User: The target is a bacterial HTH hxlR-type domain-containing protein, and the binder is a nanobody, each numbered sequentially along its chain.

Target: MYERKIPVDLDCPLRLTISLLNSKWKSCILDELRHKPLRPSELHKLFPEATPRVLDMQLKELVIDGLVDKTIYPELPPRSEYAITPLGMTLIPIIDAMIEWGERNKTLFKAKFGRSACDGVGD

Starting nanobody: EVQLVESGGGLVQPGRSLTLSCAASGFTSDFSVAGWYRQAPGKQRELVAAIGDGLKPYADSVKGRFTISRDNAKNSIYLQMNSLRPEDTALYYCAAMPEETLKMYWGQGTQVTVSS

This is the structural model for those sequences.
Amino acid sequence: MYERKIPVDLDCPLRLTISLLNSKWKSCILDELRHKPLRPSELHKLFPEATPRVLDMQLKELVIDGLVDKTIYPELPPRSEYAITPLGMTLIPIIDAMIEWGERNKTLFKAKFGRSACDGVGD
Amino acid sequence: EVQLVESGGGLVQPGRSLTLSCAASGFTSDFSVAGWYRQAPGKQRELVAAIGDGLKPYADSVKGRFTISRDNAKNSIYLQMNSLRPEDTALYYCAAMPEETLKMYWGQGTQVTVSS
């Protein structure tokens, strides 16, 4: 398993929360999974700027952290899906607040920072 | 041994209400989070409601109609389902994570059928 670049910080609740979401794709993945379970291929299509390896690694970390569940259905061929867990769903109001703040303030920052990977999803 | 047992399912007419219950046993502590999932025939299992400390997020399809709650004294989780529609027909599962682990435990499910 790939080692995390930012360790989980249990001493500070704010840093704990940030550590769980502090990557390029994890918060965006959760925002997509809030609606319905998705197959790996569907997630890769939603995030074309992410390499499959990076996206799969971040999905694996979300599963390890209990925010996403991976289910393998006994079909021929076997079908896997990622689904948000109850714990992951409790983060959605926080993600919504971050999206709202970002939308309200993005004009202030566009010339300075450019767009993030999540901007392409919009809705 | 940890067990979650759902009850309260049944056949009901559209527009009516049901309350699902999920009784937990074998846990030594409270749940950190819990939720209700449903799976209709031929469809994916989906989370419809979750409950943590102070937060009760819902799937868009059930907002305003379903209410999740819990009673820690009874180690129970509830789903109040109002204004039921035929598309709510599904096998409903409760799921929960104890405070000491990220392991999610599942019930066996209770069938809800909404038809006239």

All structures and effects here come from computer prediction, and none is measured.

The first mutant is Leu102→Gly in the nanobody's CDR3, where the leucine rests against the target's Asp65. What happens?

Reply: The swap is predicted to diminish binding sharply, and no reliable pose emerges. Glycine removes the side chain and adds flexibility, so it may cost both a contact and the loop's shape. The starting design remains the parent, the best so far, from which the next mutant is made.

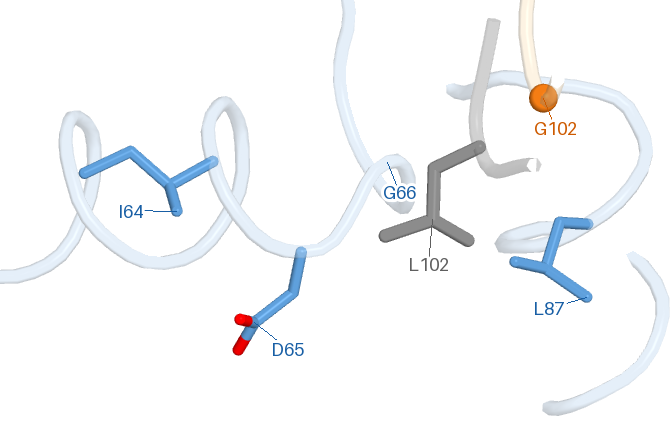
Leu102→Gly, with the old side chain in gray, the new residue in orange, and target Ile64, Asp65, Gly66 and Leu87 in blue. Only one of the repeated predictions is pictured each time, with dashes for its possible hydrogen bonds; the discussion ignores those that don't recur across predictions.

User: Met104 in CDR3 lies against the target's Thr85 and Pro86. What does Met104→Arg do?

Reply: It is predicted to destabilize the complex severely, so methionine stays. The nanobody cannot be placed with confidence. A charged group may be hard to accommodate where a nonpolar chain covered the target's proline.

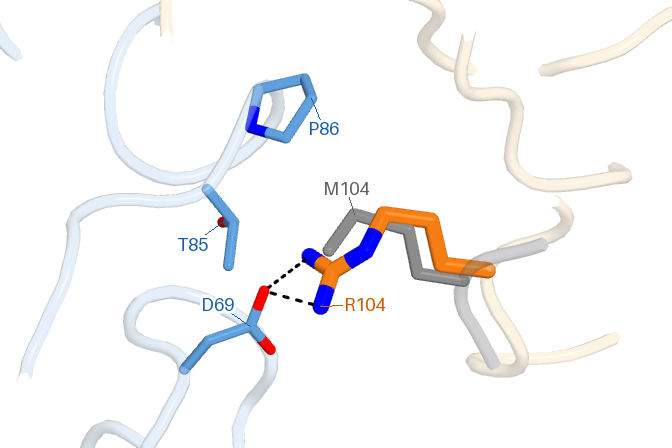
Met104→Arg beside target Asp69, Thr85 and Pro86.

User: How about Gly35→Asn in CDR1? The glycine only grazes the target's Pro86.

Reply: Predicted binding is about the same, and the parent stands. Asn35 meets Pro86 and hydrogen bonds to the backbone of target Ile84, but the pose shifts. The nanobody's Tyr37 trades target Pro86 for Pro37, while its Gln44 gains hydrogen bonds to target Lys36 and Glu42 and loses one to the Pro37 backbone. Gains and losses plausibly cancel.

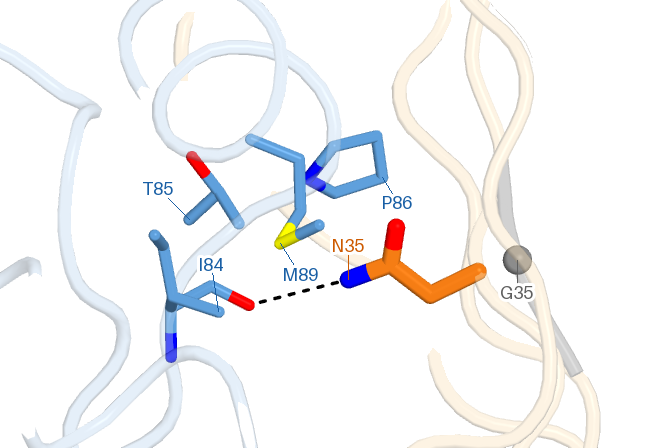
Gly35→Asn near target Ile84, Thr85, Pro86 and Met89, with the old binder laid onto the new pose.

User: Met97 in CDR3 touches the target's Leu87. What comes of Met97→Gln?

Reply: This swap is predicted to boost binding, and the mutant becomes the parent. Gln97 hydrogen bonds to the backbone of target Gly66 and Leu87 and rests against Thr85. Glutamine has about the reach of methionine, and its amide tip probably satisfies backbone groups that methionine leaves unpaired.

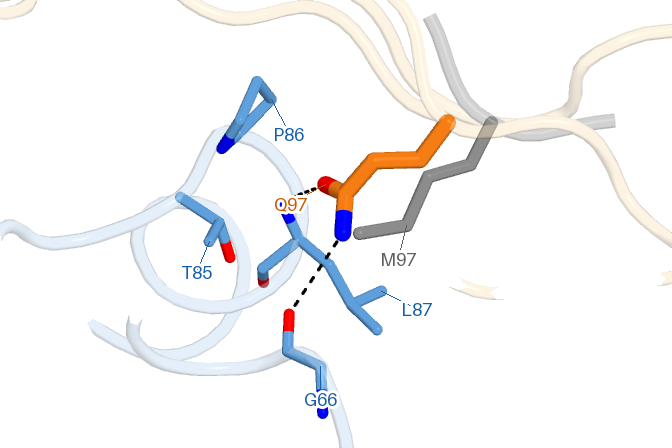
Met97→Gln with target Gly66, Thr85, Pro86 and Leu87.

User: What about Gly35→Leu/Ala50→Val? Gly35 skims the target's Pro86, and Ala50 in CDR2 sits against Pro86 and Met89.

Reply: Together they are predicted to diminish binding greatly, and neither is kept. No dependable pose is found. Both add bulk facing Pro86, so crowding is a reasonable guess, though either swap could be responsible.

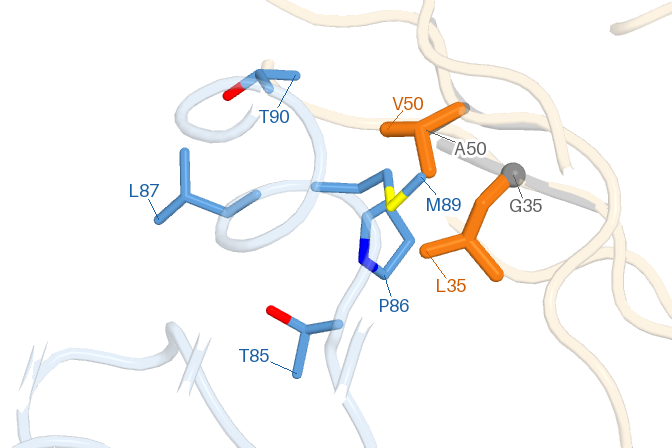
Gly35→Leu/Ala50→Val laid onto the parent's pose, near target Pro86, Leu87 and Met89.

User: Leu55 in CDR2 leans on the target's Thr90. How does Leu55→Ala fare?

Reply: The modelled complex is about as stable as before, so the parent keeps leucine. Alanine still reaches Thr90, suggesting that the rest of the leucine adds little.

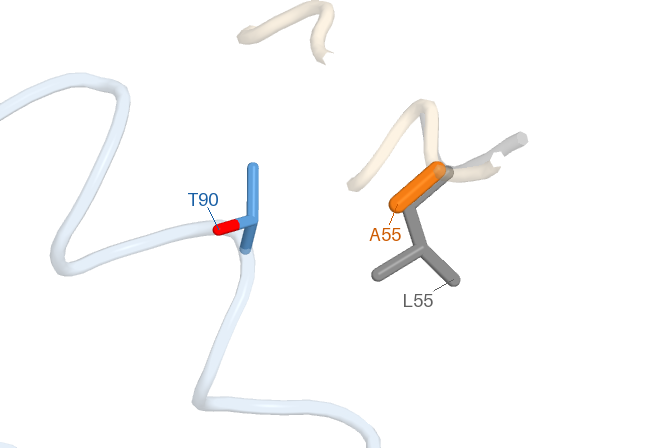
Leu55→Ala beside target Thr90.

User: And Val33→Ala in CDR1, where valine contacts the target's Pro86 and Leu87?

Reply: It is predicted to stabilize the complex, and Ala33 joins Gln97 in the parent. Alanine touches the same target residues, so the contacts alone do not explain the gain. A lone methyl may fit against them more comfortably than a branched side chain.

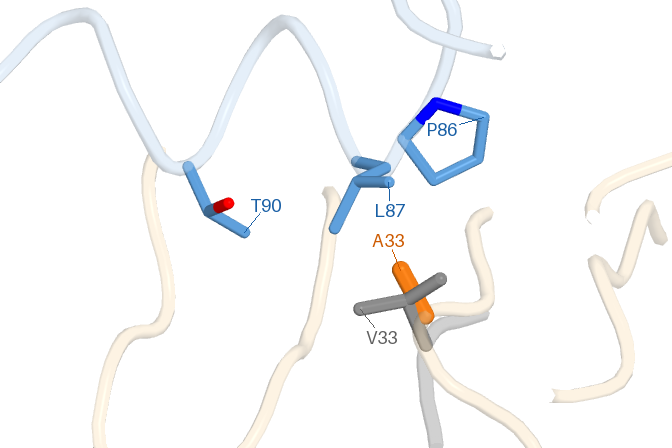
Val33→Ala with target Pro86, Leu87 and Thr90.

User: Pro57 in CDR2 now lies along the target's helix at Met89, Thr90 and Pro93. What does Pro57→Trp do?

Reply: Tryptophan is predicted to diminish binding steeply and is not carried forward. It retains Met89 and Pro93 but loses Thr90. Its large, rigid rings may keep the loop from settling against the helix.

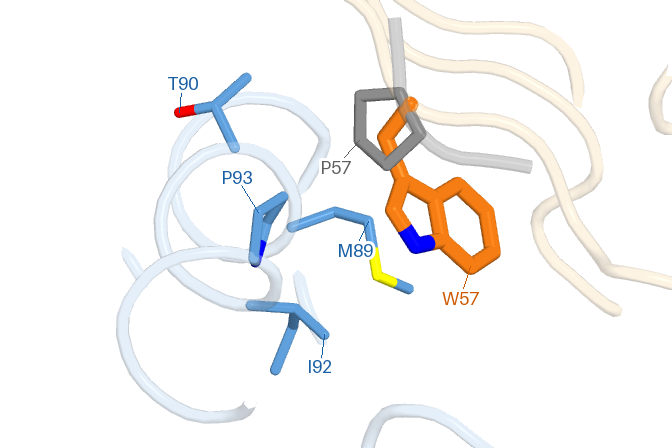
Pro57→Trp with target Met89, Thr90, Ile92 and Pro93.

User: The nanobody's Gln97 bonds to the backbone of target Gly66 and Leu87 and touches Thr85. What about Gln97→Ile?

Reply: The swap is predicted to destabilize the complex, so glutamine stays. Isoleucine only brushes those residues, and its side chain cannot hydrogen bond. That supports the idea that this spot favors a polar tip over hydrophobic bulk.

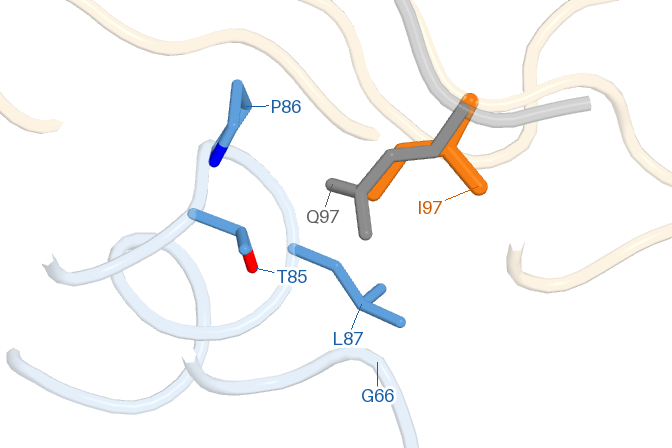
Gln97→Ile with target Gly66, Thr85, Pro86 and Leu87.

User: Gly52 in CDR2 has only a faint contact with the target's Thr90. How does Gly52→Ser compare?

Reply: Predicted binding hardly moves, and the parent is unchanged. Serine just skims target Leu87 and Thr90, probably too lightly to matter. Elsewhere, the nanobody's Leu102 picks up target Gly66.

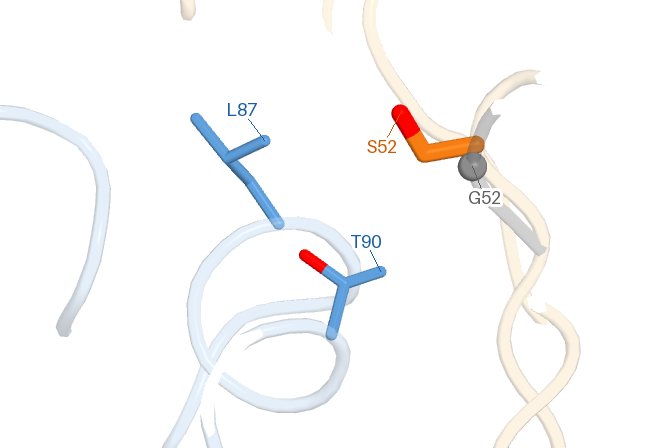
Gly52→Ser near target Leu87 and Thr90.

User: What of Gly52→Leu/Pro57→Val? The glycine grazes target Thr90, while the proline meets Met89, Thr90 and Pro93.

Reply: The pair is predicted to boost binding, and both swaps enter the parent. Leu52 now presses on Thr90, Val57 covers Met89 and Pro93, and the nanobody's Leu102 gains target Gly66. Two moderate nonpolar side chains may share the helix surface better, but this mutant cannot separate their contributions.

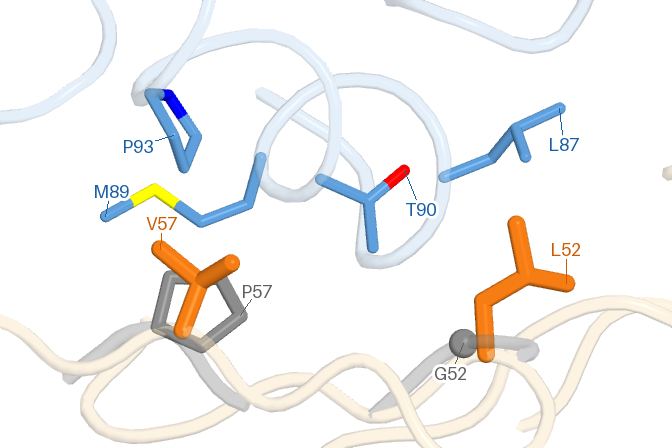
Gly52→Leu/Pro57→Val with target Leu87, Met89, Thr90 and Pro93.

User: Gly35 in CDR1 still scarcely reaches the target's Pro86. What happens with Gly35→Tyr?

Reply: It is predicted to destabilize the complex greatly, so glycine remains. There is no trustworthy pose to inspect. Since asparagine is tolerated here with a shift in pose, the space is probably too tight for an aromatic ring.

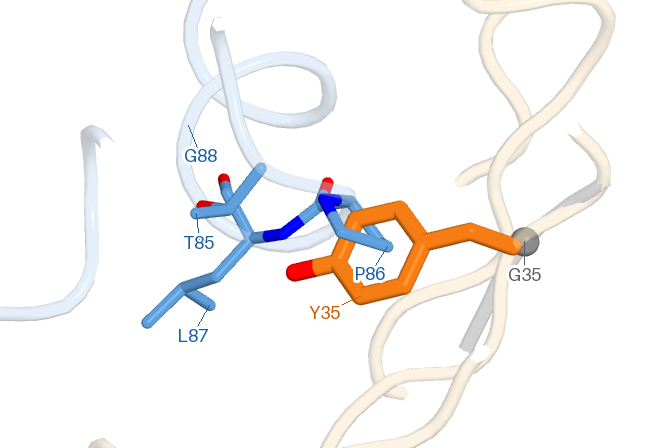
Gly35→Tyr laid onto the parent's pose, near target Thr85, Pro86, Leu87 and Gly88.

User: Consider Tyr58→Trp/Met104→Tyr. Tyr58 in CDR2 brushes target Met89, and Met104 now contacts target Asp69, Thr85 and Pro86.

Reply: This mutant is predicted to diminish binding sharply and is set aside. Trp58 stays at the margin, Tyr104 keeps Thr85 and Pro86 but loses Asp69, and the nanobody's Gln97 loses its backbone hydrogen bonds and its Thr85 contact. The ring at 104 may disturb CDR3, although a role for Trp58 cannot be excluded.

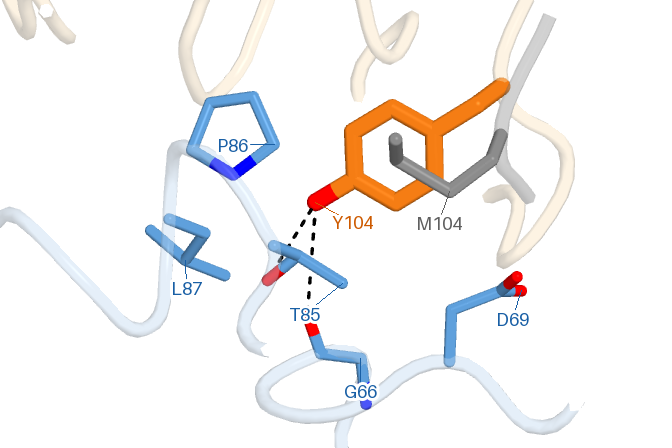
Met104→Tyr with target Gly66, Asp69, Thr85, Pro86 and Leu87.

User: And Ala59→Glu/Gln97→Thr? Ala59 in CDR2 lightly touches target Met89, while Gln97 meets target Thr85 and bonds to the Gly66 and Leu87 backbone.

Reply: These swaps are predicted to destabilize the complex, and the parent stands. Glu59 remains peripheral, Thr97 makes no lasting target contact, and the nanobody's Leu102 loses target Leu87. Threonine is polar but probably too short to replace glutamine, though the added charge at 59 could also contribute.

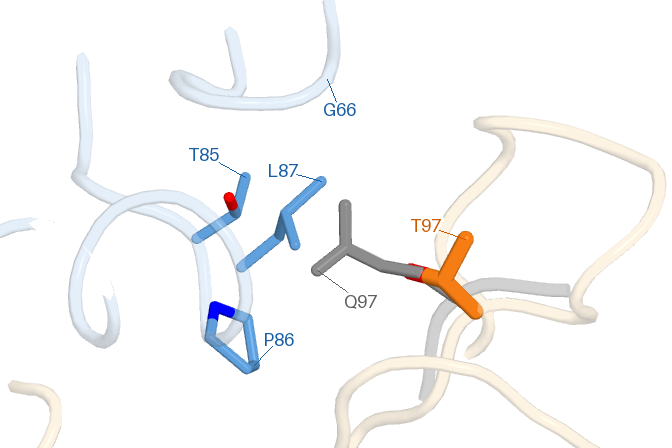
Gln97→Thr with target Gly66, Thr85, Pro86 and Leu87.

User: What does Leu55→Phe do at the CDR2 contact with target Thr90?

Reply: It leaves predicted binding essentially level, so leucine is retained. The ring reaches target Pro93 as well as Thr90. With alanine, leucine and phenylalanine all faring alike, size seems to matter little here.

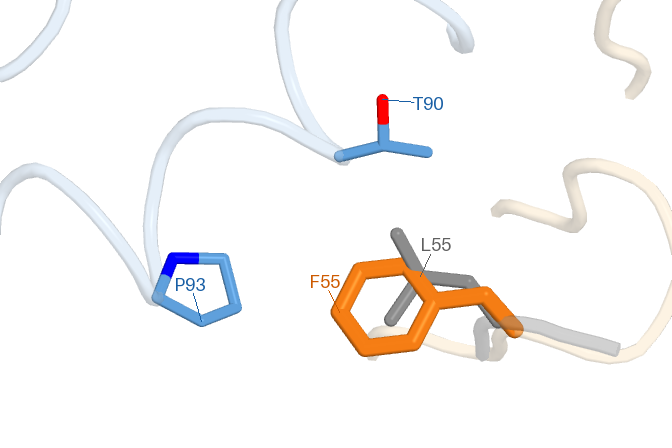
Leu55→Phe beside target Thr90 and Pro93.

User: The nanobody's Leu52 also rests on target Thr90. How about Leu52→Gln?

Reply: No clear change in stability is predicted, and Leu52 stays. Glutamine only grazes target Leu87 and Thr90, so close packing at 52 looks dispensable. This hints that Val57 matters more in the earlier pair, though that swap is not tested alone.

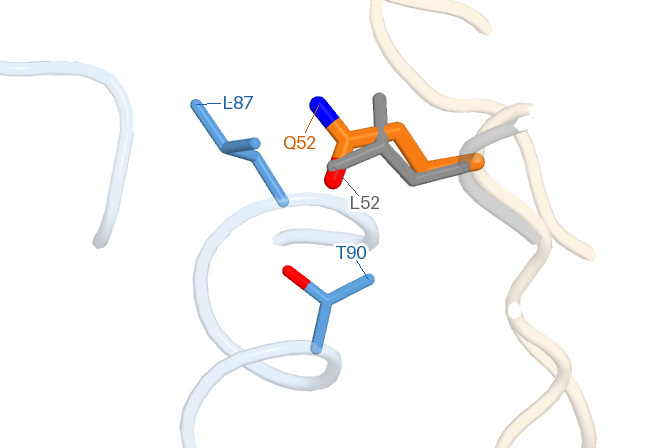
Leu52→Gln near target Leu87 and Thr90.

User: What about Phe31→Ile/Met104→Leu? Phe31 in CDR1 has no consistent target contact, and Met104 touches target Asp69, Thr85 and Pro86.

Reply: Expected binding is much like that of the parent, which is kept. Ile31 makes no regular contact either, and Leu104 holds Asp69 and Pro86 while giving up Thr85. A nonpolar chain near methionine's size appears sufficient.

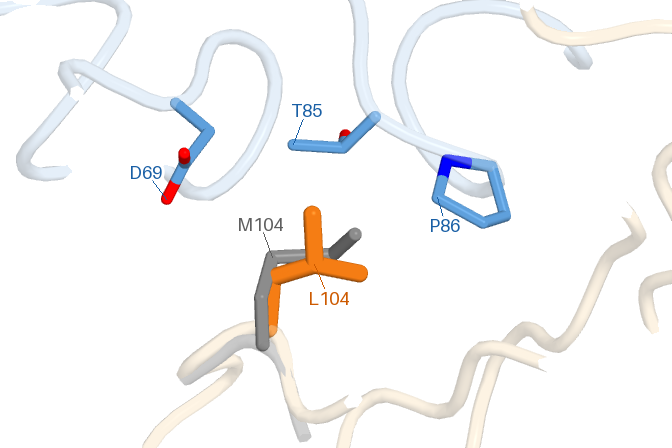
Met104→Leu with target Asp69, Thr85 and Pro86.

User: Tyr58 in CDR2 just reaches the target's Met89. What follows from Tyr58→Phe?

Reply: The complex is predicted to be about equally stable, so tyrosine remains. Phenylalanine makes the same glancing contact, suggesting that the hydroxyl contributes little.

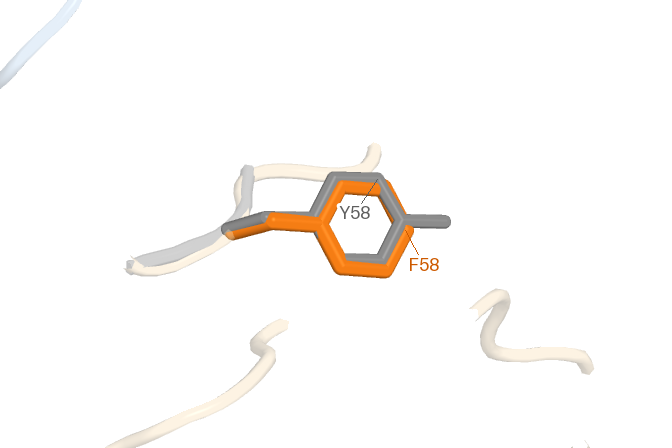
Tyr58→Phe, with no target residue close enough to be drawn.

User: Ala34 in CDR1 makes slight contact with the target's Pro86. What does Ala34→Pro do?

Reply: Proline is predicted to diminish binding and is not kept. It still skims Pro86, but the nanobody's Ala50 loses target Met89. Proline restricts the backbone and lacks an amide hydrogen, so it may distort the surface that presents neighboring residues.

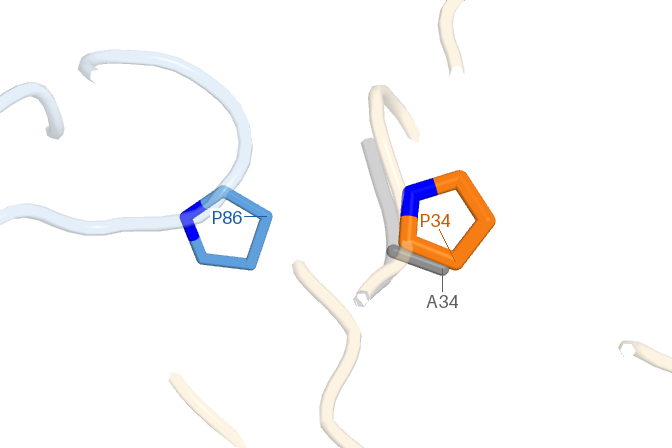
Ala34→Pro beside target Pro86.

User: Which design comes out best overall?

Reply: It is the parent carrying Val33→Ala/Gly52→Leu/Pro57→Val/Met97→Gln. Together these swaps are predicted to boost binding greatly over the start, with a confidently modelled interface.

Final nanobody: EVQLVESGGGLVQPGRSLTLSCAASGFTSDFSAAGWYRQAPGKQRELVAAILDGLKVYADSVKGRFTISRDNAKNSIYLQMNSLRPEDTALYYCAAQPEETLKMYWGQGTQVTVSS

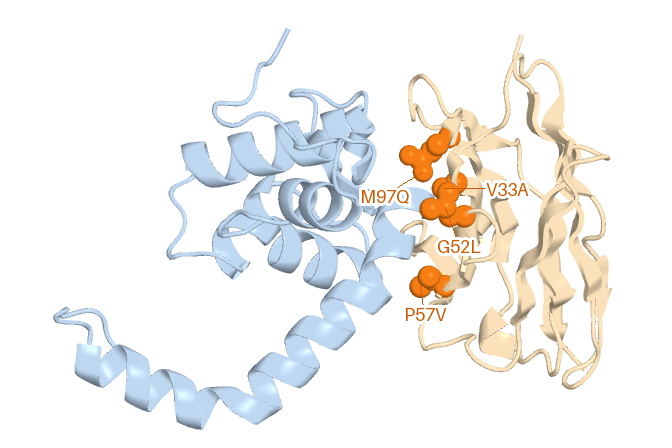
The whole final complex, with the target in pale blue, the binder in pale orange and the side chains that differ from the start as orange spheres.

User: What does this target want from a binder?

Reply: The predictions favor a close, mostly nonpolar fit over the target's Ile84 to Pro93, supported by hydrogen bonds to its backbone. The nanobody's Ala33, Tyr37, Ala50 and Met104 surround target Pro86, while its Leu47 covers target Ile84 and Met89. In the framework, Tyr37 bonds to the target's Ile84 backbone, and Gln44 to its Pro37 backbone and Glu81, though no swap tests these.

In CDR3, the favored choices are glutamine at 97, long and polar enough to bond to the backbone of target Gly66 and Leu87, leucine at 102, and methionine or leucine at 104. CDR1 does well with alanine at 33 and 34 and glycine at 35. Along the target's helix, valine at 57 paired with leucine at 52 is favored, while 52 and 55 tolerate variety and 58 accepts phenylalanine.

The predictions argue against large rings at 35 or 57, proline at 34, glycine at 102, arginine at 104, and swaps that cost Gln97 its hydrogen bonds.